Nanobody recognition of the sulfur relay protein DsrH

An arginine sits beside an asparagine in a loop of DsrH from Thalassotalea, presenting a positive charge next to a neutral amide. Around this pair lie a strand surface of phenylalanine, methionine and isoleucine, a loop carrying a glutamate, and a helix rich in lysine and glutamine. The binder directed at this site is a 123-residue nanobody. All structures and outcomes here reflect how a computational model sees the complex, and none comes from an experiment.

Target sequence: MSTLHLIRGSALNNNFDHYQSLVSVDDDVILMDDGCYNVNILWLATLSTNRIFVVTEHMQARGLTVPEGVMEITAKQLPKQLFKHTNNITWT

Starting nanobody: QVQLQESGGGLVQAGSSLRLACAATGSIASFNILGWYRQAPGKQRGMVAIILKRGTIYYADSVKGRFTISRDNAKNTVYLQMNSLKPEDTATYYCHARRWVTTDDVVDAYDYWGQGTQVTVSS

The two are predicted to dock like this:
């Protein structure tokens, strides 16, 4: 089964190396809060999955542009996105 | 339903070139992401190269300058030209296609994978 990875902080300010090895090709990644600063696709291209989502309102609050290949979800959509998975890992 | 079939793998010596092809049974023009992944024994499957719908291309650092991804929408085929092959490139190579979909507040994707083709590079 797939895992949901919630990334709430920037890799520039946090050591996420041990989490990156836990990502499988079928997993979903949601960038939210300060995790939105990770939208650099080069960094994301090192993950086993390219199923990358960002929270629209959190991107807008930070003045960030969503790159091609990354999918937007609204804060209203977030609860249903969380319920797609039975296993979650929050990167802190 | 789109099916992906890889071809072009094989056993080669280091420094050689190979060209992988991925034939799709349907149109590839509508996919948001097309790409190649690889998996070596004991490792997770990882991105090698992806091409986005609008033409933006990303490569893994380990293959930059040696590998080139391309597509031919008329033939519904994605290619990976692999030059200057190293033993470290030995892996099963998988073709991947993704289409984003949104229905009723749920955002998801359809993912399609080929069966894989083996590339073995001897020193």
């Amino acid at each position: 089964m797939s895992t949901l990875h919630l990334i709430r902080g920037s890799a520039l300010n946090n050591n996420f190396d041990h989490y990156q090895s836990l990502v499988s090709v079928d997993d979903d990644v949601i960038l939210m809060d300060d995790g939105c600063y990770n939208v650099n696709i080069l960094w994301l291209a090192t993950l086993s999955t390219n199923r990358i989502f960002v929270v629209t309102e959190h991107m807008q609050a930070r003045g960030l542009t969503v790159p091609e290949g990354v999918m937007e979800i609204t804060a209203k959509q977030l609860p249903k996105q969380l319920f797609k998975h039975t296993n979650n890992i929050t990167w802190t | 339903q789109v099916q992906l079939q890889e071809s072009g793998g094989g056993l080669v010596q280091a420094g050689s070139s190979l060209r992988l092809a991925c034939a799709a049974t349907g149109s590839i023009a509508s996919f948001n992401i097309l790409g190649w992944y690889r998996q070596a024994p004991g490792k997770q499957r990882g991105m090698v190269a992806i091409i986005l719908k609008r033409g933006t291309i990303y490569y893994a650092d380990s293959v930059k300058g040696r590998f080139t991804i391309s597509r031919d929408n008329a033939k519904n085929t994605v290619y990976l030209q692999m030059n200057s092959l190293k033993p470290e490139d030995t892996a099963t190579y998988y073709c991947h296609a993704r289409r984003w979909v949104t229905t009723d507040d749920v955002v998801d994707a359809y993912d399609y994978w080929g069966q894989g083709t083996q590339v073995t590079v001897s020193s």

Residues are numbered sequentially along each chain, without an antibody numbering scheme. At the start, the nanobody's CDR1 touches target N50, CDR2 meets target E68, and CDR3 stretches from target R51 across the strands to the helix bearing K80 and K84. Framework residues also take part. Every swap is in the nanobody, and each design is made from and compared with the parent, the best design so far.

Design 1. R54S/W100I/D105E leaves predicted binding about the same, and the parent stays. In CDR2, S54 keeps the backbone hydrogen bond to target E68 and trades arginine's packing for a further hydrogen bond. In CDR3, I100 still touches target M71 but loses G69, while the longer E105 forms a salt bridge with target K80, which aspartate only grazed. Gains and losses may cancel.

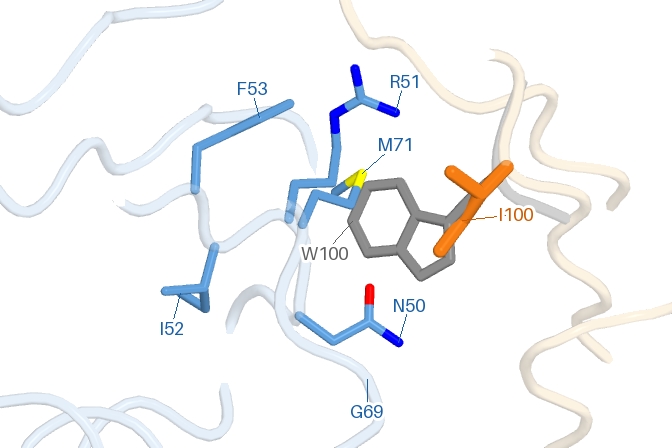
W100I near target F53, G69 and M71, with the old side chain gray, the new one orange and target residues blue. In every panel, a dashed line is a polar contact in that particular model; the text counts only contacts that most of the models share.

Design 2. W100L/V101I/V107S is a poorer predicted binder, and the model cannot place it reliably. In the parent, V101 has no steady contact, W100 covers target G69 and M71, and V107 rests against target F53, M71 and I73. A small polar serine would suit that hydrophobic patch badly, though the three CDR3 swaps cannot be judged separately.

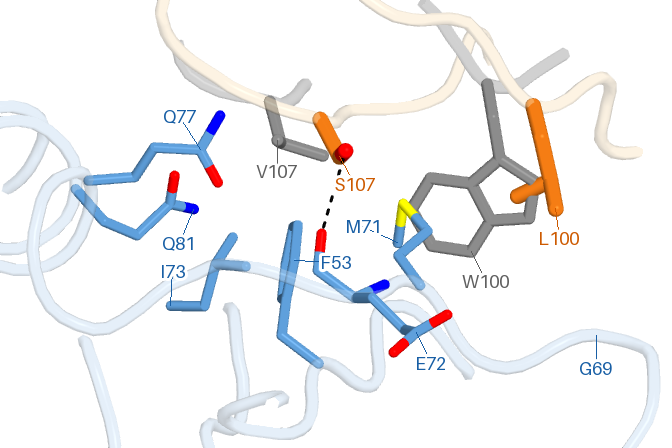
V107S and W100L beside target F53, G69, M71 and I73.

Design 3. With I33L/R98M/D104N, the modelled interface improves. R98 in CDR3 hydrogen bonded to target N50 but held its positive charge close to target R51. M98 lies against both without that repulsion, a plausible source of the gain. L33 in CDR1 keeps the contact with N50, and residue 104 stays peripheral. Nanobody H96 gains a hydrogen bond to N50 and T103 a backbone bond to target Q77, while D108 loses its salt bridge to R51. All three swaps carry forward.

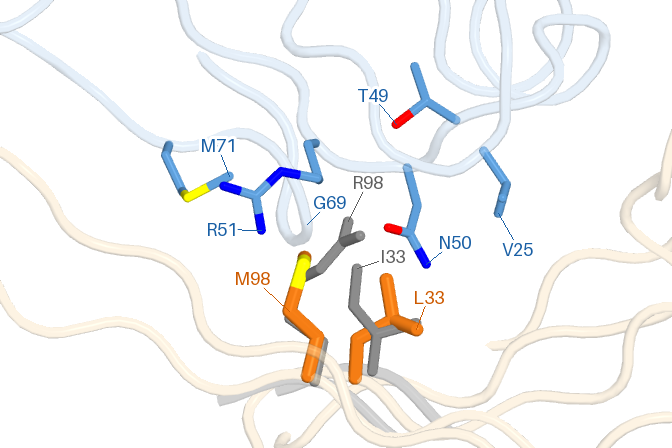
R98M and I33L around target N50 and R51.

Design 4. N104Y is predicted to improve binding and joins the parent. The CDR3 asparagine only brushed target Q77, and the tyrosine only brushes K76 and Q77, although nearby nanobody V106 gains contact with target K80. The gain belongs to this one swap, but such light contacts do little to explain it.

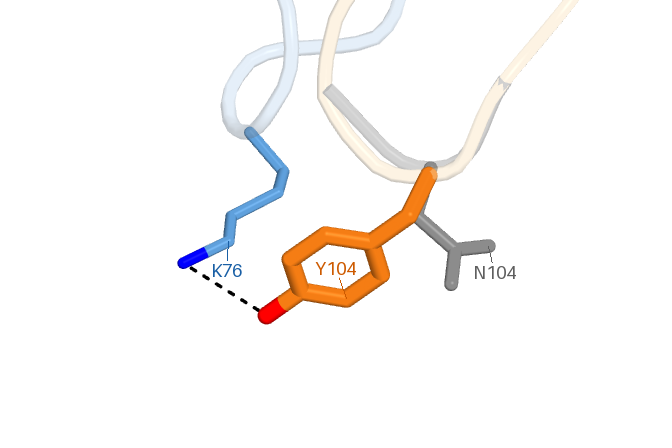
N104Y next to target K76.

Design 5. G55I/D108T/A109G is a far poorer predicted binder, with no dependable placement. In the parent's CDR3, D108 forms a salt bridge with target K84, and A109 touches target M71 while its backbone bonds to R51. The swaps remove the charge and the methyl group, and add bulk at G55 in CDR2, at the fringe of target E68. Any of these could be responsible.

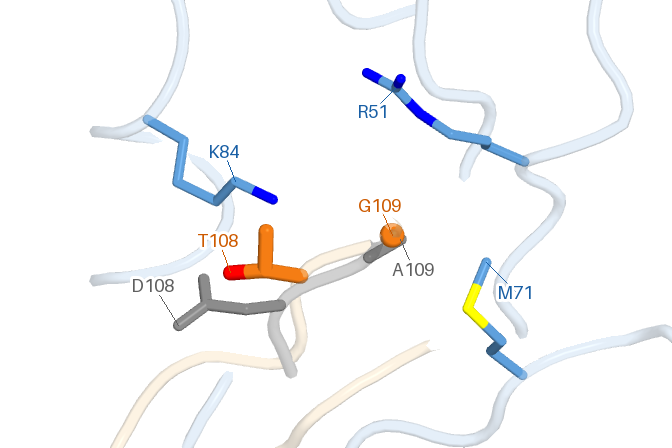
A109G and D108T with target R51, M71 and K84.

Design 6. Under L52E/Y104W/V106I, the modelled interface deteriorates sharply, leaving no trustworthy arrangement to inspect. L52 in CDR2 lay against target E68 and G69, so a glutamate there would probably face a like charge. The other swaps enlarge CDR3 side chains along the target helix, where Y104 skimmed K76 and Q77 and V106 met K80, Q81 and K84.

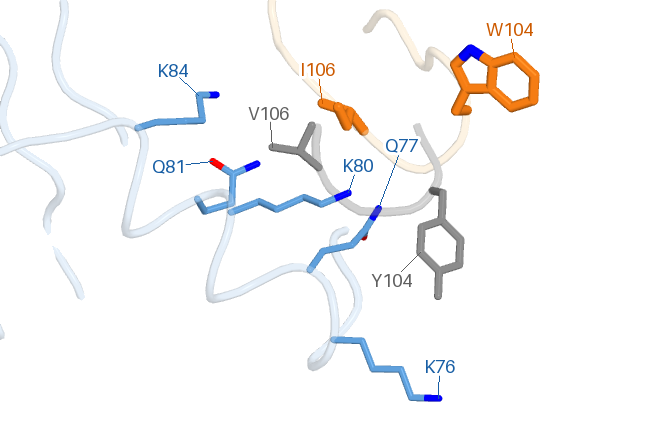
V106I and Y104W along target K76, Q77, K80, Q81 and K84.

Design 7. W100Y is predicted to impair binding severely. Tyrosine keeps the contact with target M71, adds F53, and hydrogen bonds to the backbone of target N50, I52 and G69. Elsewhere in CDR3, however, T103 loses its bond to target Q77, V106 leaves Q81, and A109 shifts from M71 toward R51. Accommodating the hydroxyl may unsettle the loop, so new hydrogen bonds need not mean a better fit.

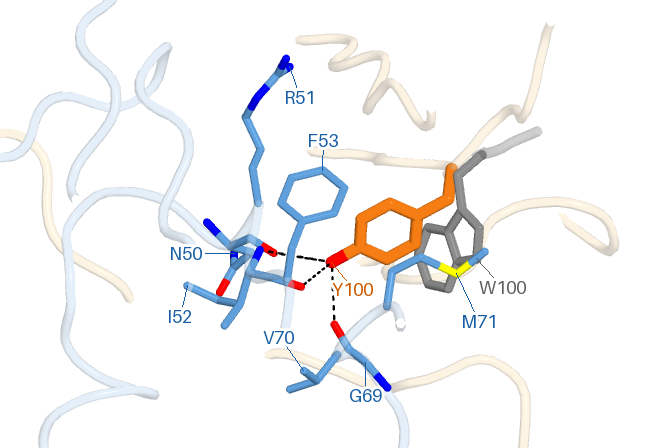
W100Y among target N50, I52, F53, G69 and M71.

Design 8. R54K/Y58H/V106T yields a better predicted binder and becomes the parent. In CDR2, K54 preserves arginine's contacts with target E68, and H58 settles against target W43 and L44, whereas tyrosine only grazed P67 and E68. In CDR3, T106 has much the shape of valine but adds hydrogen bonds to target Q81 and K84. Both the new packing and the hydroxyl could contribute.

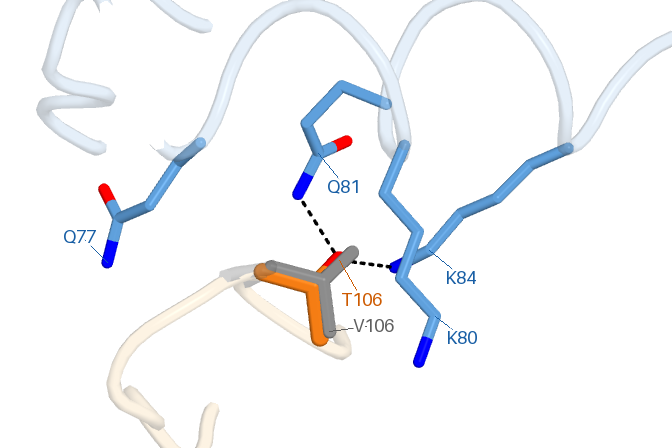
V106T facing target K80, Q81 and K84.

Design 9. Y104K/D105F/T106V makes the modelled interface deteriorate greatly. F105 still touches target K80 but cannot keep the salt bridge that D105 makes in this parent. V106 gives up the hydrogen bonds to target Q81 and K84, and K104, hardly touching Q77, brings a positive charge toward a lysine-rich helix. Together the swaps seem to erode CDR3's polar match with that helix.

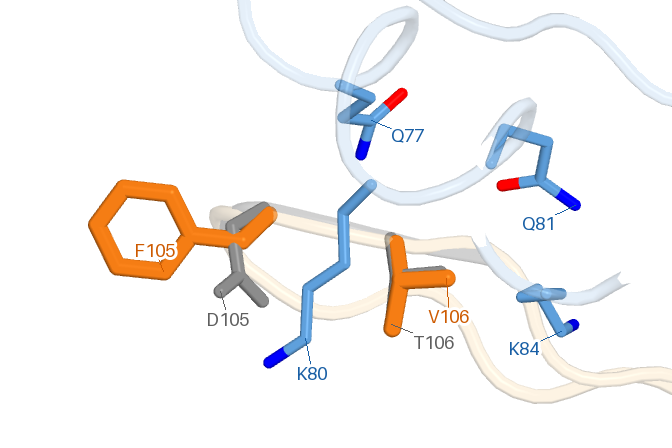
T106V and D105F beside target K80, Q81 and K84.

Design 10. K54G/Y104D/D111E is a much poorer predicted binder. G54 retains the backbone bond to target E68 but has no side chain to lay against it. D104 stays as marginal as tyrosine was, and E111 in CDR3 keeps the salt bridge to target R51. Framework Y37 loses contact with target V25. These modest changes do not clearly account for so large a decline.

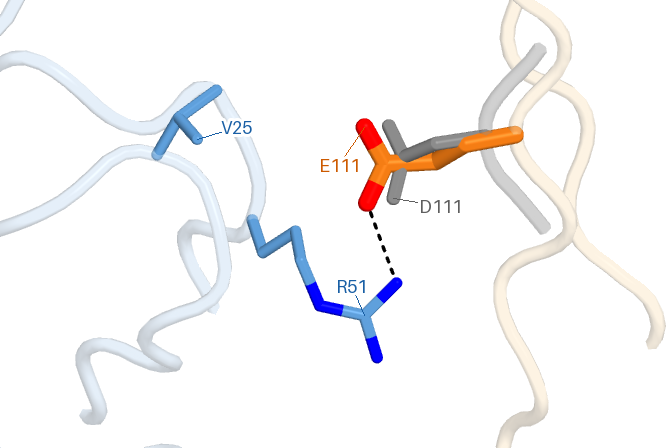
D111E with target V25 and R51.

Design 11. L52D/W100M/Y104L is predicted to impair binding heavily, and the model finds no convincing fit. L52 lay against target W43, E68 and G69, and as in design 6, an acid replaces it beside a target glutamate. Both aromatic rings are lost too, including the one covering target G69 and M71. Charge repulsion is a reasonable suspect, but is not isolated.

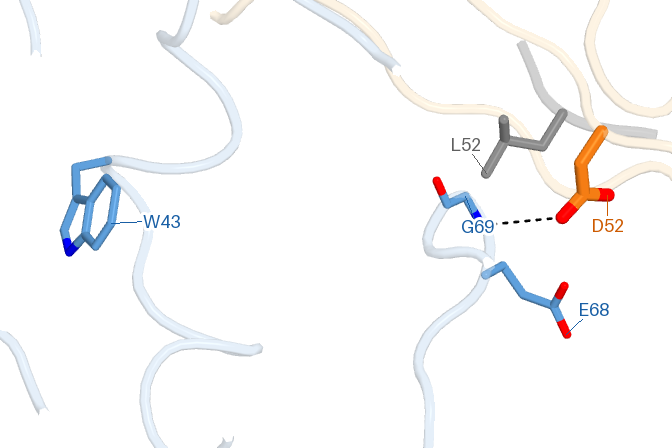
L52D near target W43, E68 and G69.

Design 12. With L33V/T56Y/Y104T, the modelled interface deteriorates. The shorter V33 scarcely reaches target N50. In CDR2, Y56 loses threonine's hydrogen bond to target E68 and only skims L44 and E68, while T104 remains at the edge. Nanobody M98 gains contact with target M71, apparently too little to compensate.

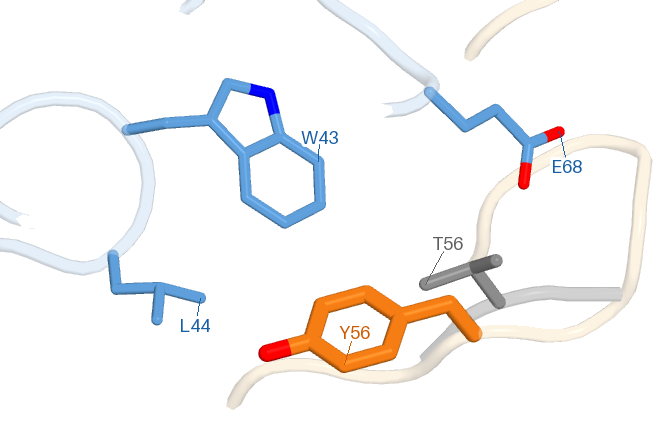
T56Y beside target W43, L44 and E68.

Design 13. L33P/T103N/D111Q gives a far poorer predicted binder. P33 still touches target N50, and N103 keeps the backbone bond to Q77. Neutral Q111 loses the salt bridge with target R51 and bonds instead to D26 and the backbone of V25. Framework Q44 and R45 lose contacts with target S21 and V25, and W100 shifts from G69 toward R51 and F53. The missing charge may matter, as may proline's constraint on CDR1.

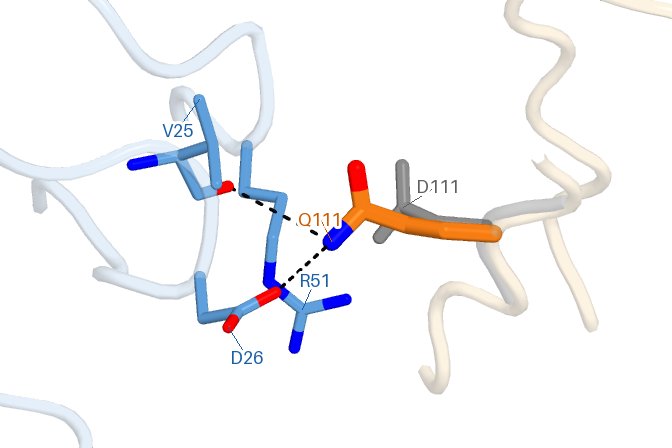
D111Q among target V25, D26 and R51.

Design 14. Y110D is predicted to impair binding greatly. This CDR3 tyrosine hardly touched target R51, and aspartate makes no steady contact. Yet nanobody W100 moves from target G69 toward R51 and F53, A109 loses M71, and D108 gains a salt bridge with R51. The ring probably supports the loop's shape, which would explain why a residue so nearly out of contact matters.

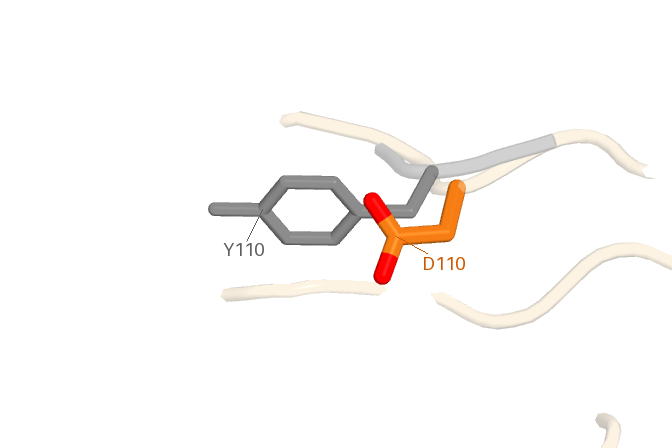
Y110D, with no target residue close enough to be drawn.

Design 15. T56N/V107Y/A109T causes the modelled interface to deteriorate steeply. N56 keeps the hydrogen bond to target E68. Y107 covers target F53, M71 and I73 and adds E72, but loses the backbone bond to Q81. T109 presses against target R51, F53 and M71, and framework Y37 leaves V25. The extra bulk may prevent CDR3 from seating closely on the strands.

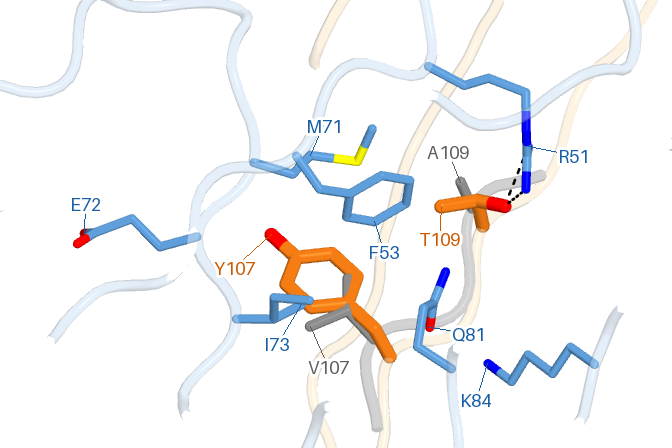
V107Y and A109T against target R51, F53, M71 and I73.

Design 16. M98F/T106R/A109L is a poorer predicted binder. F98 extends beyond target N50 to R51 and M71, and L109 spreads over R51, F53 and M71. R106 loses threonine's hydrogen bonds and puts a like charge beside target K80. Meanwhile, nanobody V107 loses target M71 and its bond to Q81, and D108 loses its salt bridge to K84. Crowding and repulsion are both plausible causes.

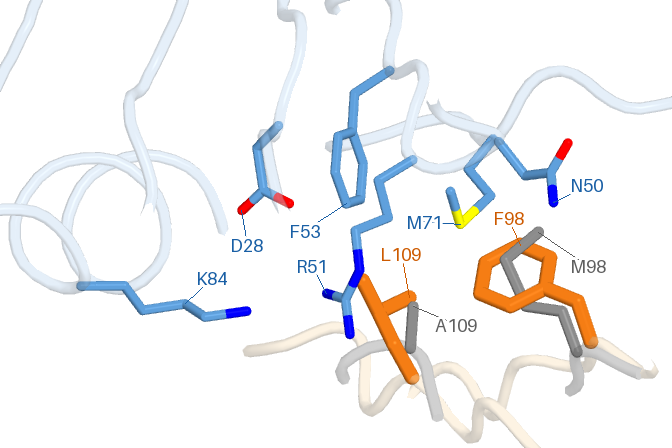
A109L and M98F around target N50, R51, F53 and M71.

Design 17. T56N/T102N/D105E is predicted to improve binding, and all three swaps are kept. N56 preserves the hydrogen bond to target E68, and E105 the salt bridge to K80. In CDR3, N102 hydrogen bonds to target Q77, which threonine only brushed. That bond may help, though no design isolates it. Nanobody T106 exchanges its hydrogen bonds for contact with target Q81, so those bonds appear dispensable here.

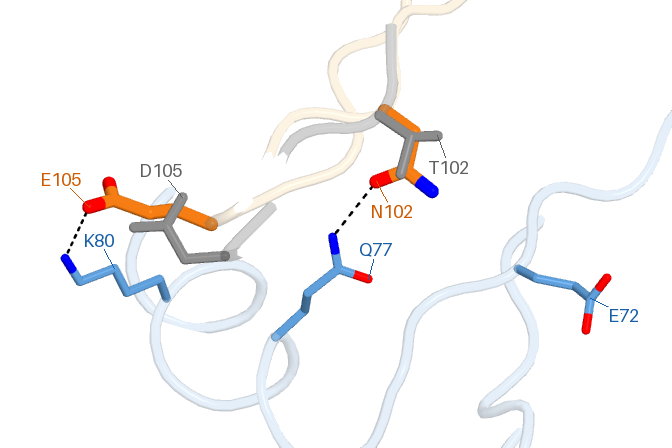
D105E and T102N near target Q77 and K80.

Design 18. With D108V, the modelled interface deteriorates drastically. Valine cannot form the salt bridge with target K84 and scarcely touches it. Nanobody T106 regains a hydrogen bond to target Q81 but loses its packing against Q81 and K84. This lone swap suggests that the aspartate anchors CDR3 to the helix, consistent with design 5.

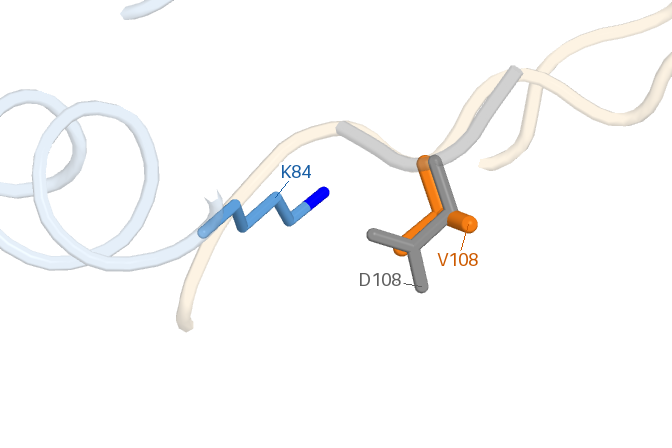
D108V beside target K84.

The best design overall is design 17, a far better predicted binder than the start. It carries I33L/R54K/T56N/Y58H/R98M/T102N/D104Y/D105E/V106T. Its interface is modelled with confidence, and in it Y104 lies against target K76 and hydrogen bonds to it.

Final nanobody: QVQLQESGGGLVQAGSSLRLACAATGSIASFNLLGWYRQAPGKQRGMVAIILKKGNIHYADSVKGRFTISRDNAKNTVYLQMNSLKPEDTATYYCHAMRWVNTYETVDAYDYWGQGTQVTVSS

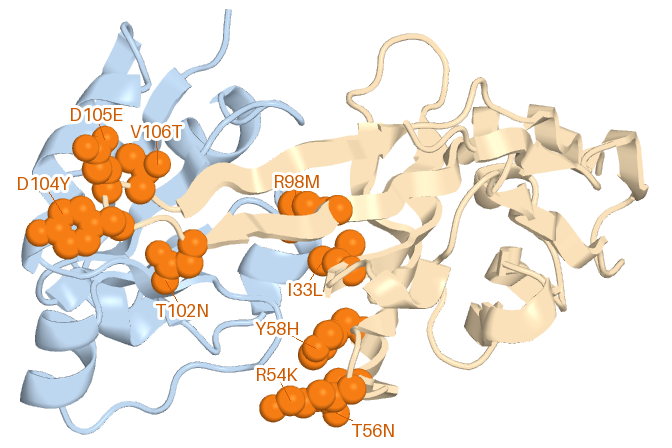
The final complex, with the target pale blue, the nanobody pale orange and side chains that differ from the start as orange spheres.

For this target, the predictions favor a CDR3 that pairs acids with the basic residues and fits closely over the hydrophobic strands. D108 meets target K84, an acid at 105 meets K80, and D111 meets R51. W100 and a compact V107 and A109 cover the patch around target M71, with Y110 apparently supporting the loop. Methionine at 98 and leucine at 33 suit target N50, while N102, Y104 and T106 complement the polar helix. Around target E68, the favored CDR2 has leucine at 52, a basic side chain at 54 and a small hydrogen-bonding one at 56. Framework Y37, Q44, R45, M47 and W113 complete the interface.

Single swaps give the firmest guidance: tyrosine is favored over asparagine at 104, whereas W100Y, D108V and Y110D are strongly disfavored. Grouped swaps argue more tentatively against acids at 52, positive charges facing target R51 or K80, loss of the acid at 105 or 111, and either added bulk or a smaller side chain at 107 and 109.